# Editing a nanobody against a Burkholderiaceae GMC oxidoreductase

The target was a GMC oxidoreductase from Burkholderiaceae: MVQVMYLGVEGVLFENRPTNVRFQRPQLGTLHLKPLPLLTTISRLIAGQPDLSVVLNSRLIADYGYRSIINMLPEPIARNTIGATIPGNRVHRRDATTSRADLLRADIRRRCPNHLVIVDASSYAIPYEYLPMAVHVNTVHPRATAAFADRILNLLYATAEMNDSETGLSA

The starting nanobody, numbered sequentially along its chain, was: QLQLVESGGGLVQAGGSMRLSCAASGSIDVDLMGWHRQAPGKQRELVAAIVASHTNYDDSVKGRFTISRDNTKNTVYLQMNSLKVEDTAVYYCARVRLRSYRADYWGQGTQVTVSS

The predicted pose of the binder on its target:
């Protein structure tokens, strides 16, 4: 059974950067994104779920490349990441103008996951039809991290389908 | 590495109550935690599990046992009420994988003996 977390980066794991800073594409080793409180919580969550696959949904892949983004992620996230909605090795004109929601739809069609959870800071990145499977990270306040983690875990738990033949447990 | 230490076991009369505790060496707030038991001559079985706000129970203990946790103390609890002789077992705290409920970290166990 393949379960995929579609994980946003901007506003979830790292702060958004001003656009003008991106025009100053510095030397290797100067890529610096400020971590958000949810980064360590999501890393620990994924470490406890070794069979969870992660797909990144982020325009930062286009700006910095897939490898650069993976290299700045904590090991549990990087280890479980199987790809991104945008390939990091080339930005096509079509991909640059396609909404992150449409990129996500396309990836879901291609991967055909049995179960999915979406975690993103932008409501525009979450396709309407997948809202029941999504966590909209609408604040970066540290007090909210426990609530977001709880919602992510509840969706992962529900999509695991706790059928009687596998566990024997009931609520 | 996560370390789990159970306590609170002992001898109790049937119909009685007992509370088990499992102290974790680190944060468990995002982990799926379970209580397992192994009766003499039987395989270890999962009896209760907790993740986030969700709890699940084996049918043999539902309504009598309550799993809970206190994330500020990194501790998981099993409140056992209306104990029966057949609840006699070594009880283990574990971290389990979400889909399979297979444990990847175990405590040392604590003996619960229910006398008639």
């Amino acid at each position: 059974m393949v379960q995929v977390m579609y994980l946003g980066v901007e506003g979830v794991l790292f702060e958004n950067r001003p656009t003008n800073v991106r025009f100053q594409r510095p030397q290797l080793g100067t890529l610096h994104l400020k971590p958000l409180p949810l980064l360590t919580t999501i890393s620990r969550l994924i470490a406890g779920q070794p069979d969870l696959s992660v797909v990144l949904n982020s325009r930062l892949i286009a700006d910095y490349g897939y490898r650069s983004i993976i290299n700045m992620l904590p090991e549990p996230i990087a280890r479980n990441t199987i790809g991104a909605t945008i390939p990091g090795n080339r930005v096509h004109r079509r991909d640059a103008t396609t909404s992150r929601a449409d990129l996500l739809r396309a990836d879901i069609r291609r991967r055909c996951p049995n179960h999915l959870v979406i975690v993103d800071a932008s409501s525009y990145a979450i396709p309407y039809e997948y809202l029941p499977m999504a966590v909209h990270v609408n604040t970066v306040h540290p007090r909210a991290t426990a609530a977001f983690a709880d919602r992510i875990l509840n969706l992962l738990y529900a999509t695991a389908e706790m059928n009687d033949s596998e566990t024997g447990l009931s609520a | 590495q996560l370390q789990l230490v159970e306590s609170g076991g002992g001898l109790v009369q049937a119909g009685g109550s007992m509370r088990l505790s499992c102290a974790a060496s680190g944060s468990i707030d995002v982990d799926l935690m379970g209580w397992h038991r192994q009766a003499p001559g039987k395989q270890r079985e999962l009896v209760a599990a907790i993740v986030a706000s969700h709890t699940n129970y084996d049918d043999s203990v539902k309504g009598r046992f309550t799993i809970s946790r206190d994330n500020t103390k990194n501790t998981v609890y099993l409140q056992m009420n209306s104990l029966k002789v057949e609840d006699t077992a070594v009880y283990y705290c574990a971290r389990v994988r979400l889909r399979s409920y297979r444990a990847d970290y175990w405590g040392q166990g604590t003996q619960v003996t229910v006398s008639s």

All structures and binding outcomes here were computed, and none was checked by experiment.

## D31→Y

The first step, D31→Y in the binder's CDR1, left predicted binding about the same. The aspartate had no lasting partner, while the tyrosine lay against target G48. A helical glycine leaves room for a ring, but this contact brought no clear gain, and the starting design remained the baseline.

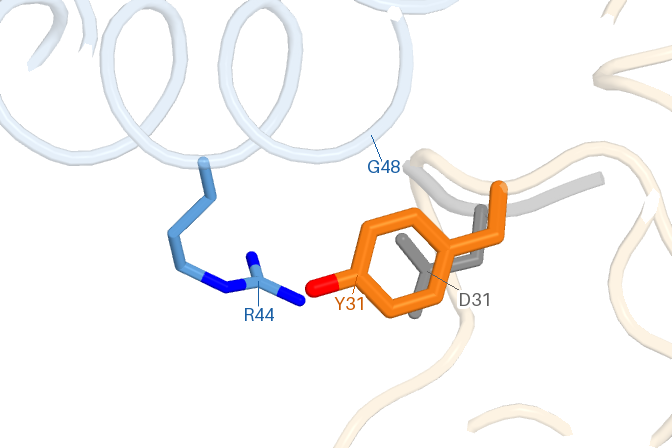
D31→Y near target R44 and G48, with the old side chain gray, the new one orange and target residues blue. In every panel, a dashed line is a polar contact in that particular model; some don't hold up in repeat predictions, and the text doesn't count them.

## N56→R/V96→L

With N56→R in CDR2 and V96→L in CDR3, the design outperformed the baseline in silico and replaced it. Binder N56 had hydrogen-bonded to target Y157 and touched L169 and S170. Arginine gave up that bond but lay along all three residues and A171. Position 96 stayed off the target, so the broader contact may have helped, though neither edit was isolated.

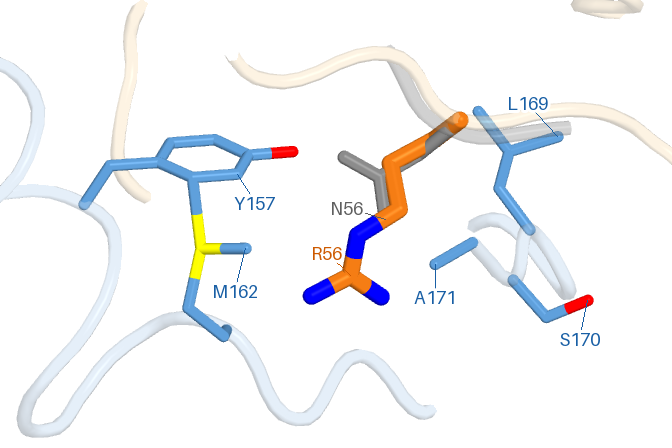
N56→R beside target Y157, L169, S170 and A171.

## L32→Q/R56→N

Combining L32→Q in CDR1 with the reversal R56→N gave a far poorer predicted binder, and both were dropped. The nanobody could no longer be placed reliably, leaving no contacts to compare. Since the starting design had tolerated N56, suspicion fell on the polar replacement of L32, although that leucine had no regular target partner.

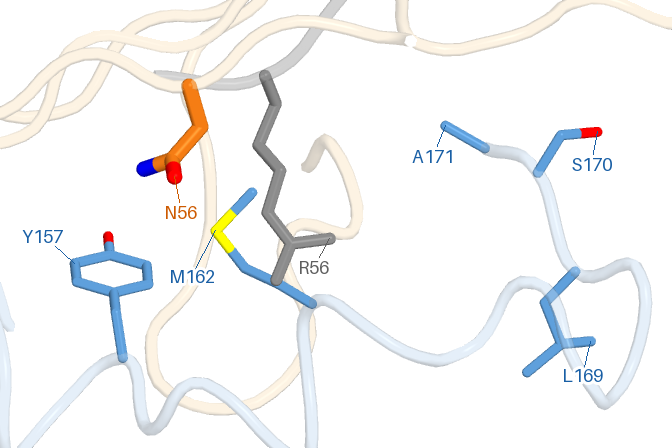
R56→N beside target Y157, L169, S170 and A171.

## L98→I

In CDR3, L98→I made little difference by the score and was not kept. Like leucine, isoleucine nestled against target Q49, L156 and Y157. Its backbone added a hydrogen bond to Q49, and binder R97 gained a salt bridge to target D51, yet neither addition showed in the outcome.

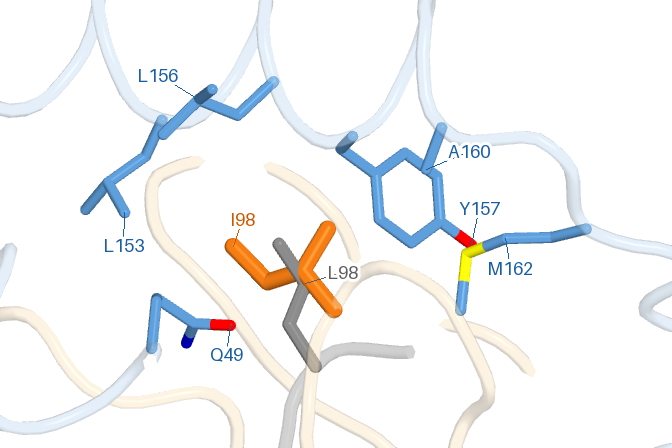
L98→I among target Q49, L153, L156 and Y157.

## H54→W/R56→F

The CDR2 pair H54→W/R56→F was predicted to weaken binding severely and was discarded. Binder H54 had hydrogen-bonded to target N154, and both old side chains had leaned on target Y157. No dependable model of the complex remained. Rigid, bulky rings may have fitted this partly polar surface badly, but the blame could not be divided.

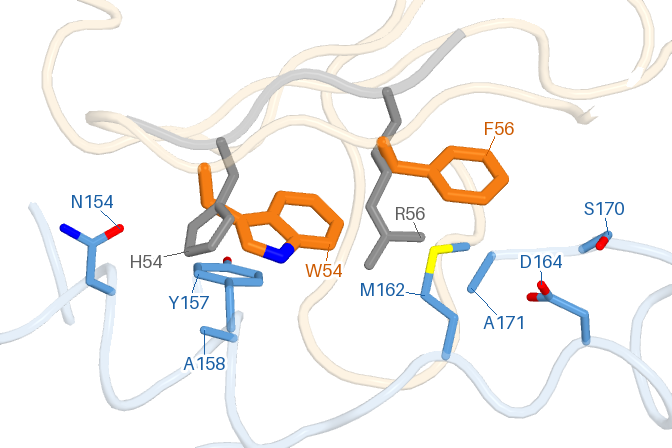
H54→W/R56→F near target N154, Y157, S170 and A171.

## D31→Y, revisited

Tried on the baseline carrying R56 and L96, D31→Y had a positive predicted effect and was carried forward. Where aspartate had been idle, tyrosine again met target G48, and now also rested against R44 and hydrogen-bonded to its backbone. The nanobody shifted, with its R56 leaving target S170 and A171 and its Y57 losing a backbone bond to S170. The contrast with the first step suggested that the ring's value depended on how the whole binder sat.

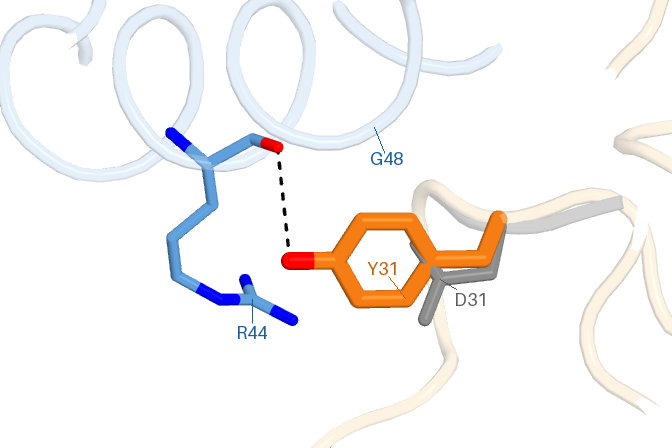
D31→Y beside target R44 and G48.

## A52→M

A52→M in CDR2 underperformed badly in silico, so alanine stayed. Its methyl group had fitted against D150 and L153 on a target helix, whereas methionine yielded no trustworthy placement. There was probably too little room for a long side chain.

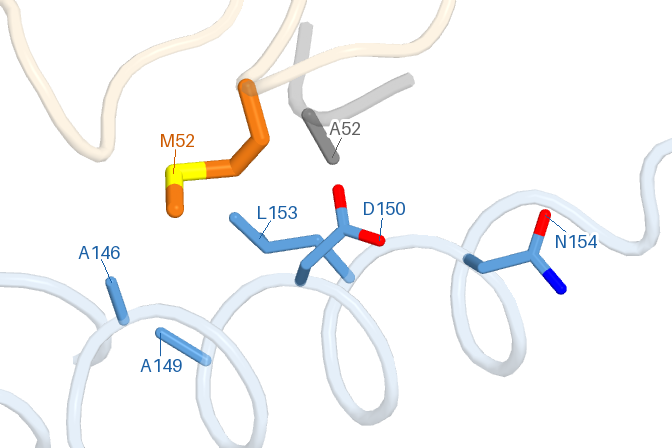
A52→M near target A149, D150, L153 and N154.

## S53→T/L98→I

S53→T in CDR2, together with L98→I, was predicted to strengthen binding, and the pair entered the baseline. Threonine preserved serine's backbone and side-chain hydrogen bonds to target N154. Isoleucine kept leucine's neighbors and again added the backbone bond to target Q49, while binder Y101 gained a hydrogen bond to target Y157. Both new residues are beta-branched and may have steadied their loops. L98→I alone had been neutral, but on a different baseline, so the credit could not go to threonine alone.

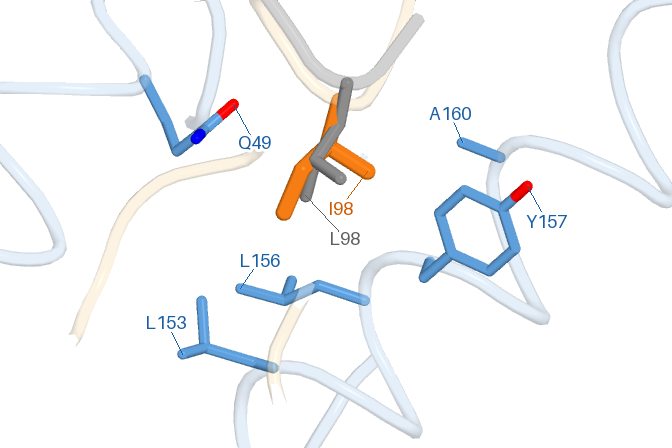
L98→I among target Q49, L156, Y157 and A160.

## Y101→L

The CDR3 edit Y101→L was inferior by the score and was set aside. Leucine touched target T167 but could not replace tyrosine's hydrogen bond to Y157. Farther away, binder Y31 lost its hold on target R44 as binder S27 bonded to it. Losing the polar link plausibly contributed to the decline.

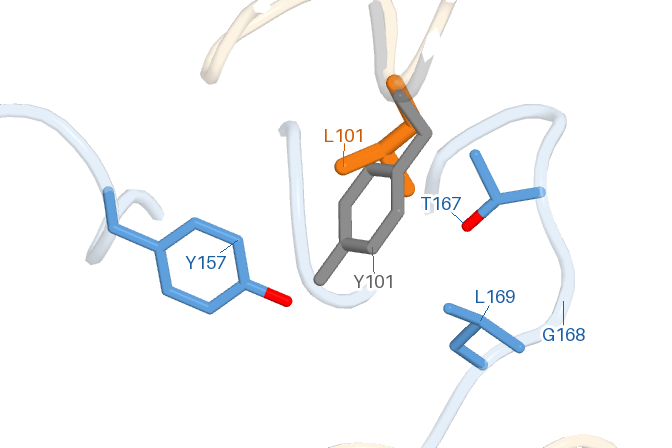
Y101→L near target Y157, T167 and L169.

## R56→N

On its own, R56→N performed on a par with the baseline in silico, and arginine was retained. By now R56 touched only target L169. Asparagine contacted target Y157, L169 and S170, with hydrogen bonds to Y157 and the A171 backbone, yet those extra contacts earned nothing. This tolerance added to the suspicion that L32→Q had caused the earlier collapse.

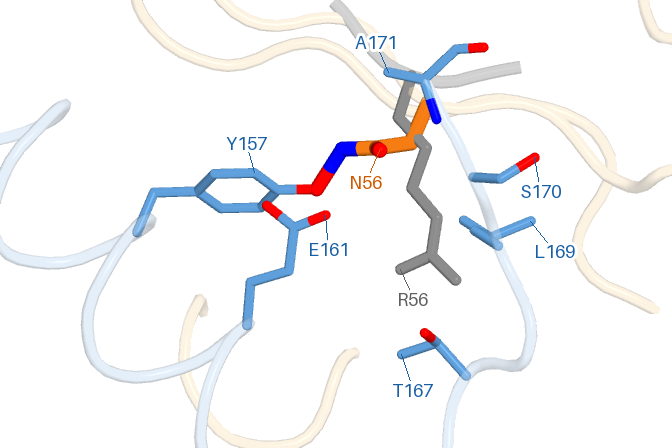
R56→N among target Y157, L169, S170 and A171.

## R97→G/R99→S

The predicted effect of R97→G/R99→S in CDR3 was strongly negative, and the baseline stood. Binder R97 had lain against target P50 and formed a salt bridge with D51, while binder R99 had touched target M1 and bonded to its backbone. Glycine offered no replacement, and serine bonded to target Q3 instead. Binder Y31 and I98 also lost hydrogen bonds. A new salt bridge from binder R56 to target E161 apparently could not compensate.

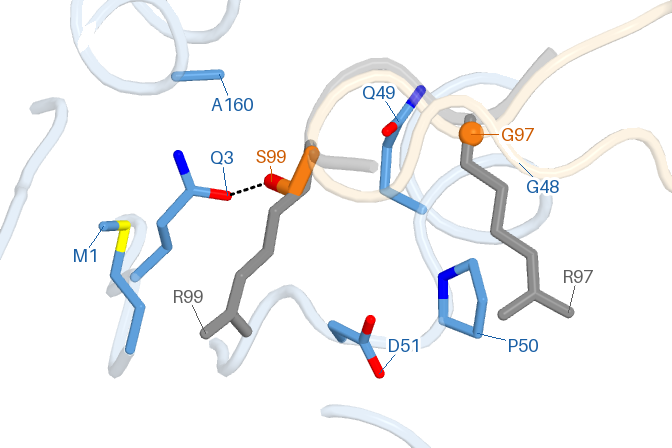
R97→G/R99→S near target M1, Q3, P50 and D51.

## L32→P

L32→P in CDR1 produced a much poorer predicted binder and was rejected. Leucine had only grazed target Y157, and proline only brushed target Q49, so direct contacts explained little. However, binder V30 lost target L153, and binder T53 lost its backbone bond to target N154. Proline restricts the backbone and lacks an amide hydrogen, so it may have distorted the support for these loops.

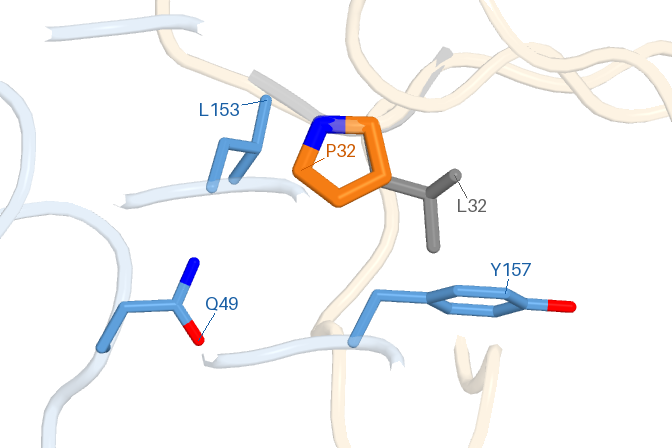
L32→P near target Q49, L153 and Y157.

## R97→K/R99→L

The CDR3 pair R97→K/R99→L was far inferior by the score and went no further. Lysine kept the positive charge but lost the salt bridge to target D51, merely skimming Q49 and P50. Leucine settled against target Q3 instead of M1. Arginine's reach and hydrogen bonding seemed to matter here, although both steps that changed these positions had changed them together.

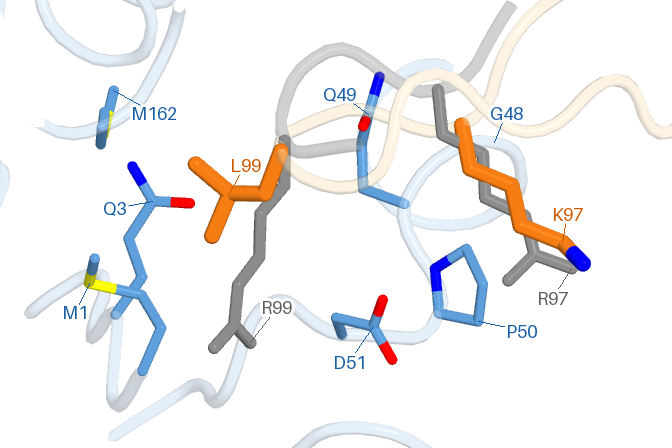
R97→K/R99→L near target M1, Q3, Q49, P50 and D51.

## Y101→E

The predicted effect of Y101→E in CDR3 was neutral, and tyrosine stayed. Glutamate maintained the hydrogen bond to target Y157, and binder L32 came to rest against that residue too. Set beside the decline with leucine, this suggested that position 101 needed a hydrogen-bonding group more than a ring.

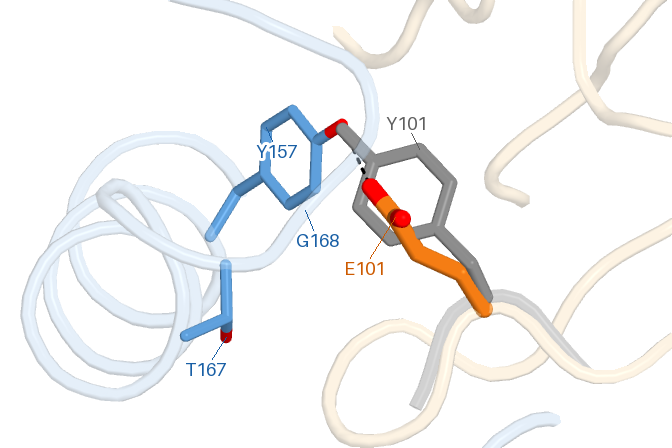
Y101→E near target Y157, T167 and G168.

## D29→E

D29→E in CDR1 was predicted to weaken binding sharply and was not adopted. Aspartate had formed a salt bridge with target R44, but with glutamate no credible complex emerged. The charge was unchanged, so the extra methylene may have upset the bridge's geometry or the loop's shape.

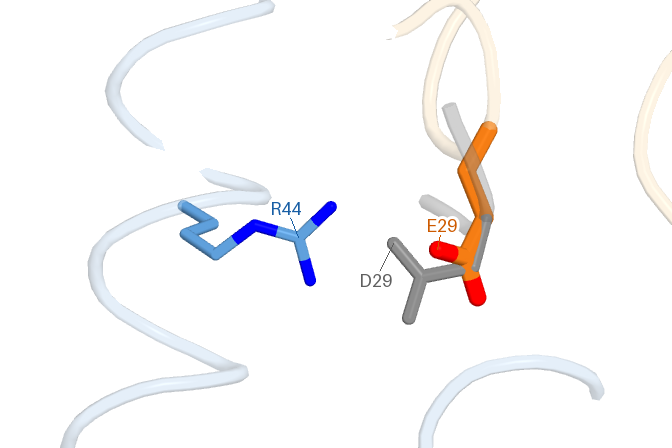
D29→E beside target R44.

## I98→Q

With I98→Q in CDR3, the design underperformed in silico, and isoleucine was kept. Glutamine still touched target Y157 and found a hydrogen bond to Q3, but gave up isoleucine's contacts with Q49 and L156. Binder Y31 also lost target R44, and binder R97 lost target P50. A new salt bridge from binder R69 to target D150 did not rescue the design. Since leucine and isoleucine had both served, the site appeared to prefer a branched hydrophobic residue.

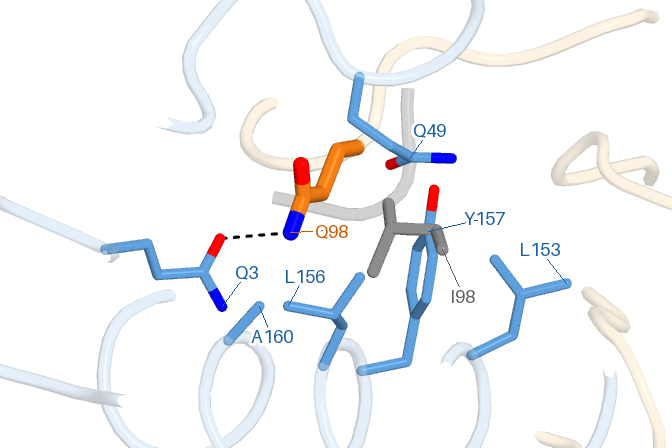
I98→Q among target Q3, Q49, L156 and Y157.

## D31→Y/S53→T/N56→R/V96→L/L98→I

The best design overall carried these edits and was a far better predicted binder than the start, with a confidently modelled interface: QLQLVESGGGLVQAGGSMRLSCAASGSIDVYLMGWHRQAPGKQRELVAAIVATHTRYDDSVKGRFTISRDNTKNTVYLQMNSLKVEDTAVYYCARLRIRSYRADYWGQGTQVTVSS

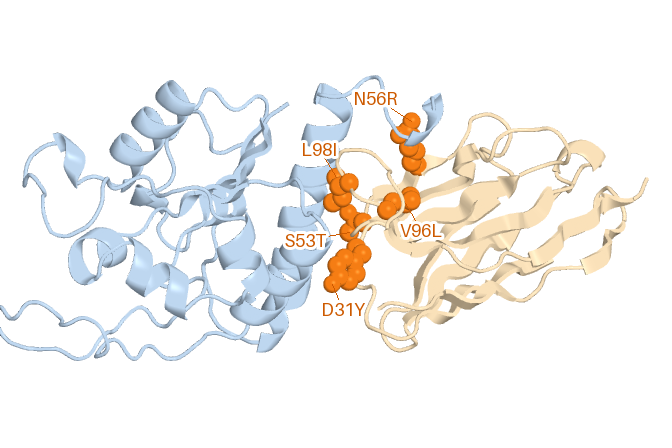
The final complex, with the target pale blue, the binder pale orange and the side chains changed from the start as orange spheres.

## What the predictions favored

Along the target helix bearing R44 and G48, the predictions favored a binder with a short acidic D29, a hydrophobic V30 and, once the binder sat suitably, an aromatic Y31. Against the target helix from D150 to Y157, they favored a small residue at binder position 52 and a hydroxyl at 53 to bond with target N154. Binder V51 and H54 flanked these, though neither was tested alone.

In CDR3, the preferred binder had a branched hydrophobic residue at 98, between target Q49, L156 and Y157, and a hydrogen-bonding partner for Y157 at position 101. It also kept the arginine pair at 97 and 99, reaching target D51 and M1. Binder position 56 accepted either arginine or asparagine.

The edits to avoid, by these predictions, were a longer acid at 29, proline and probably glutamine at 32, bulk at 52, large aromatics at 54 and 56 together, glutamine at 98, leucine at 101, and the joint loss of R97 and R99. Extra contacts alone did not reliably improve predicted binding.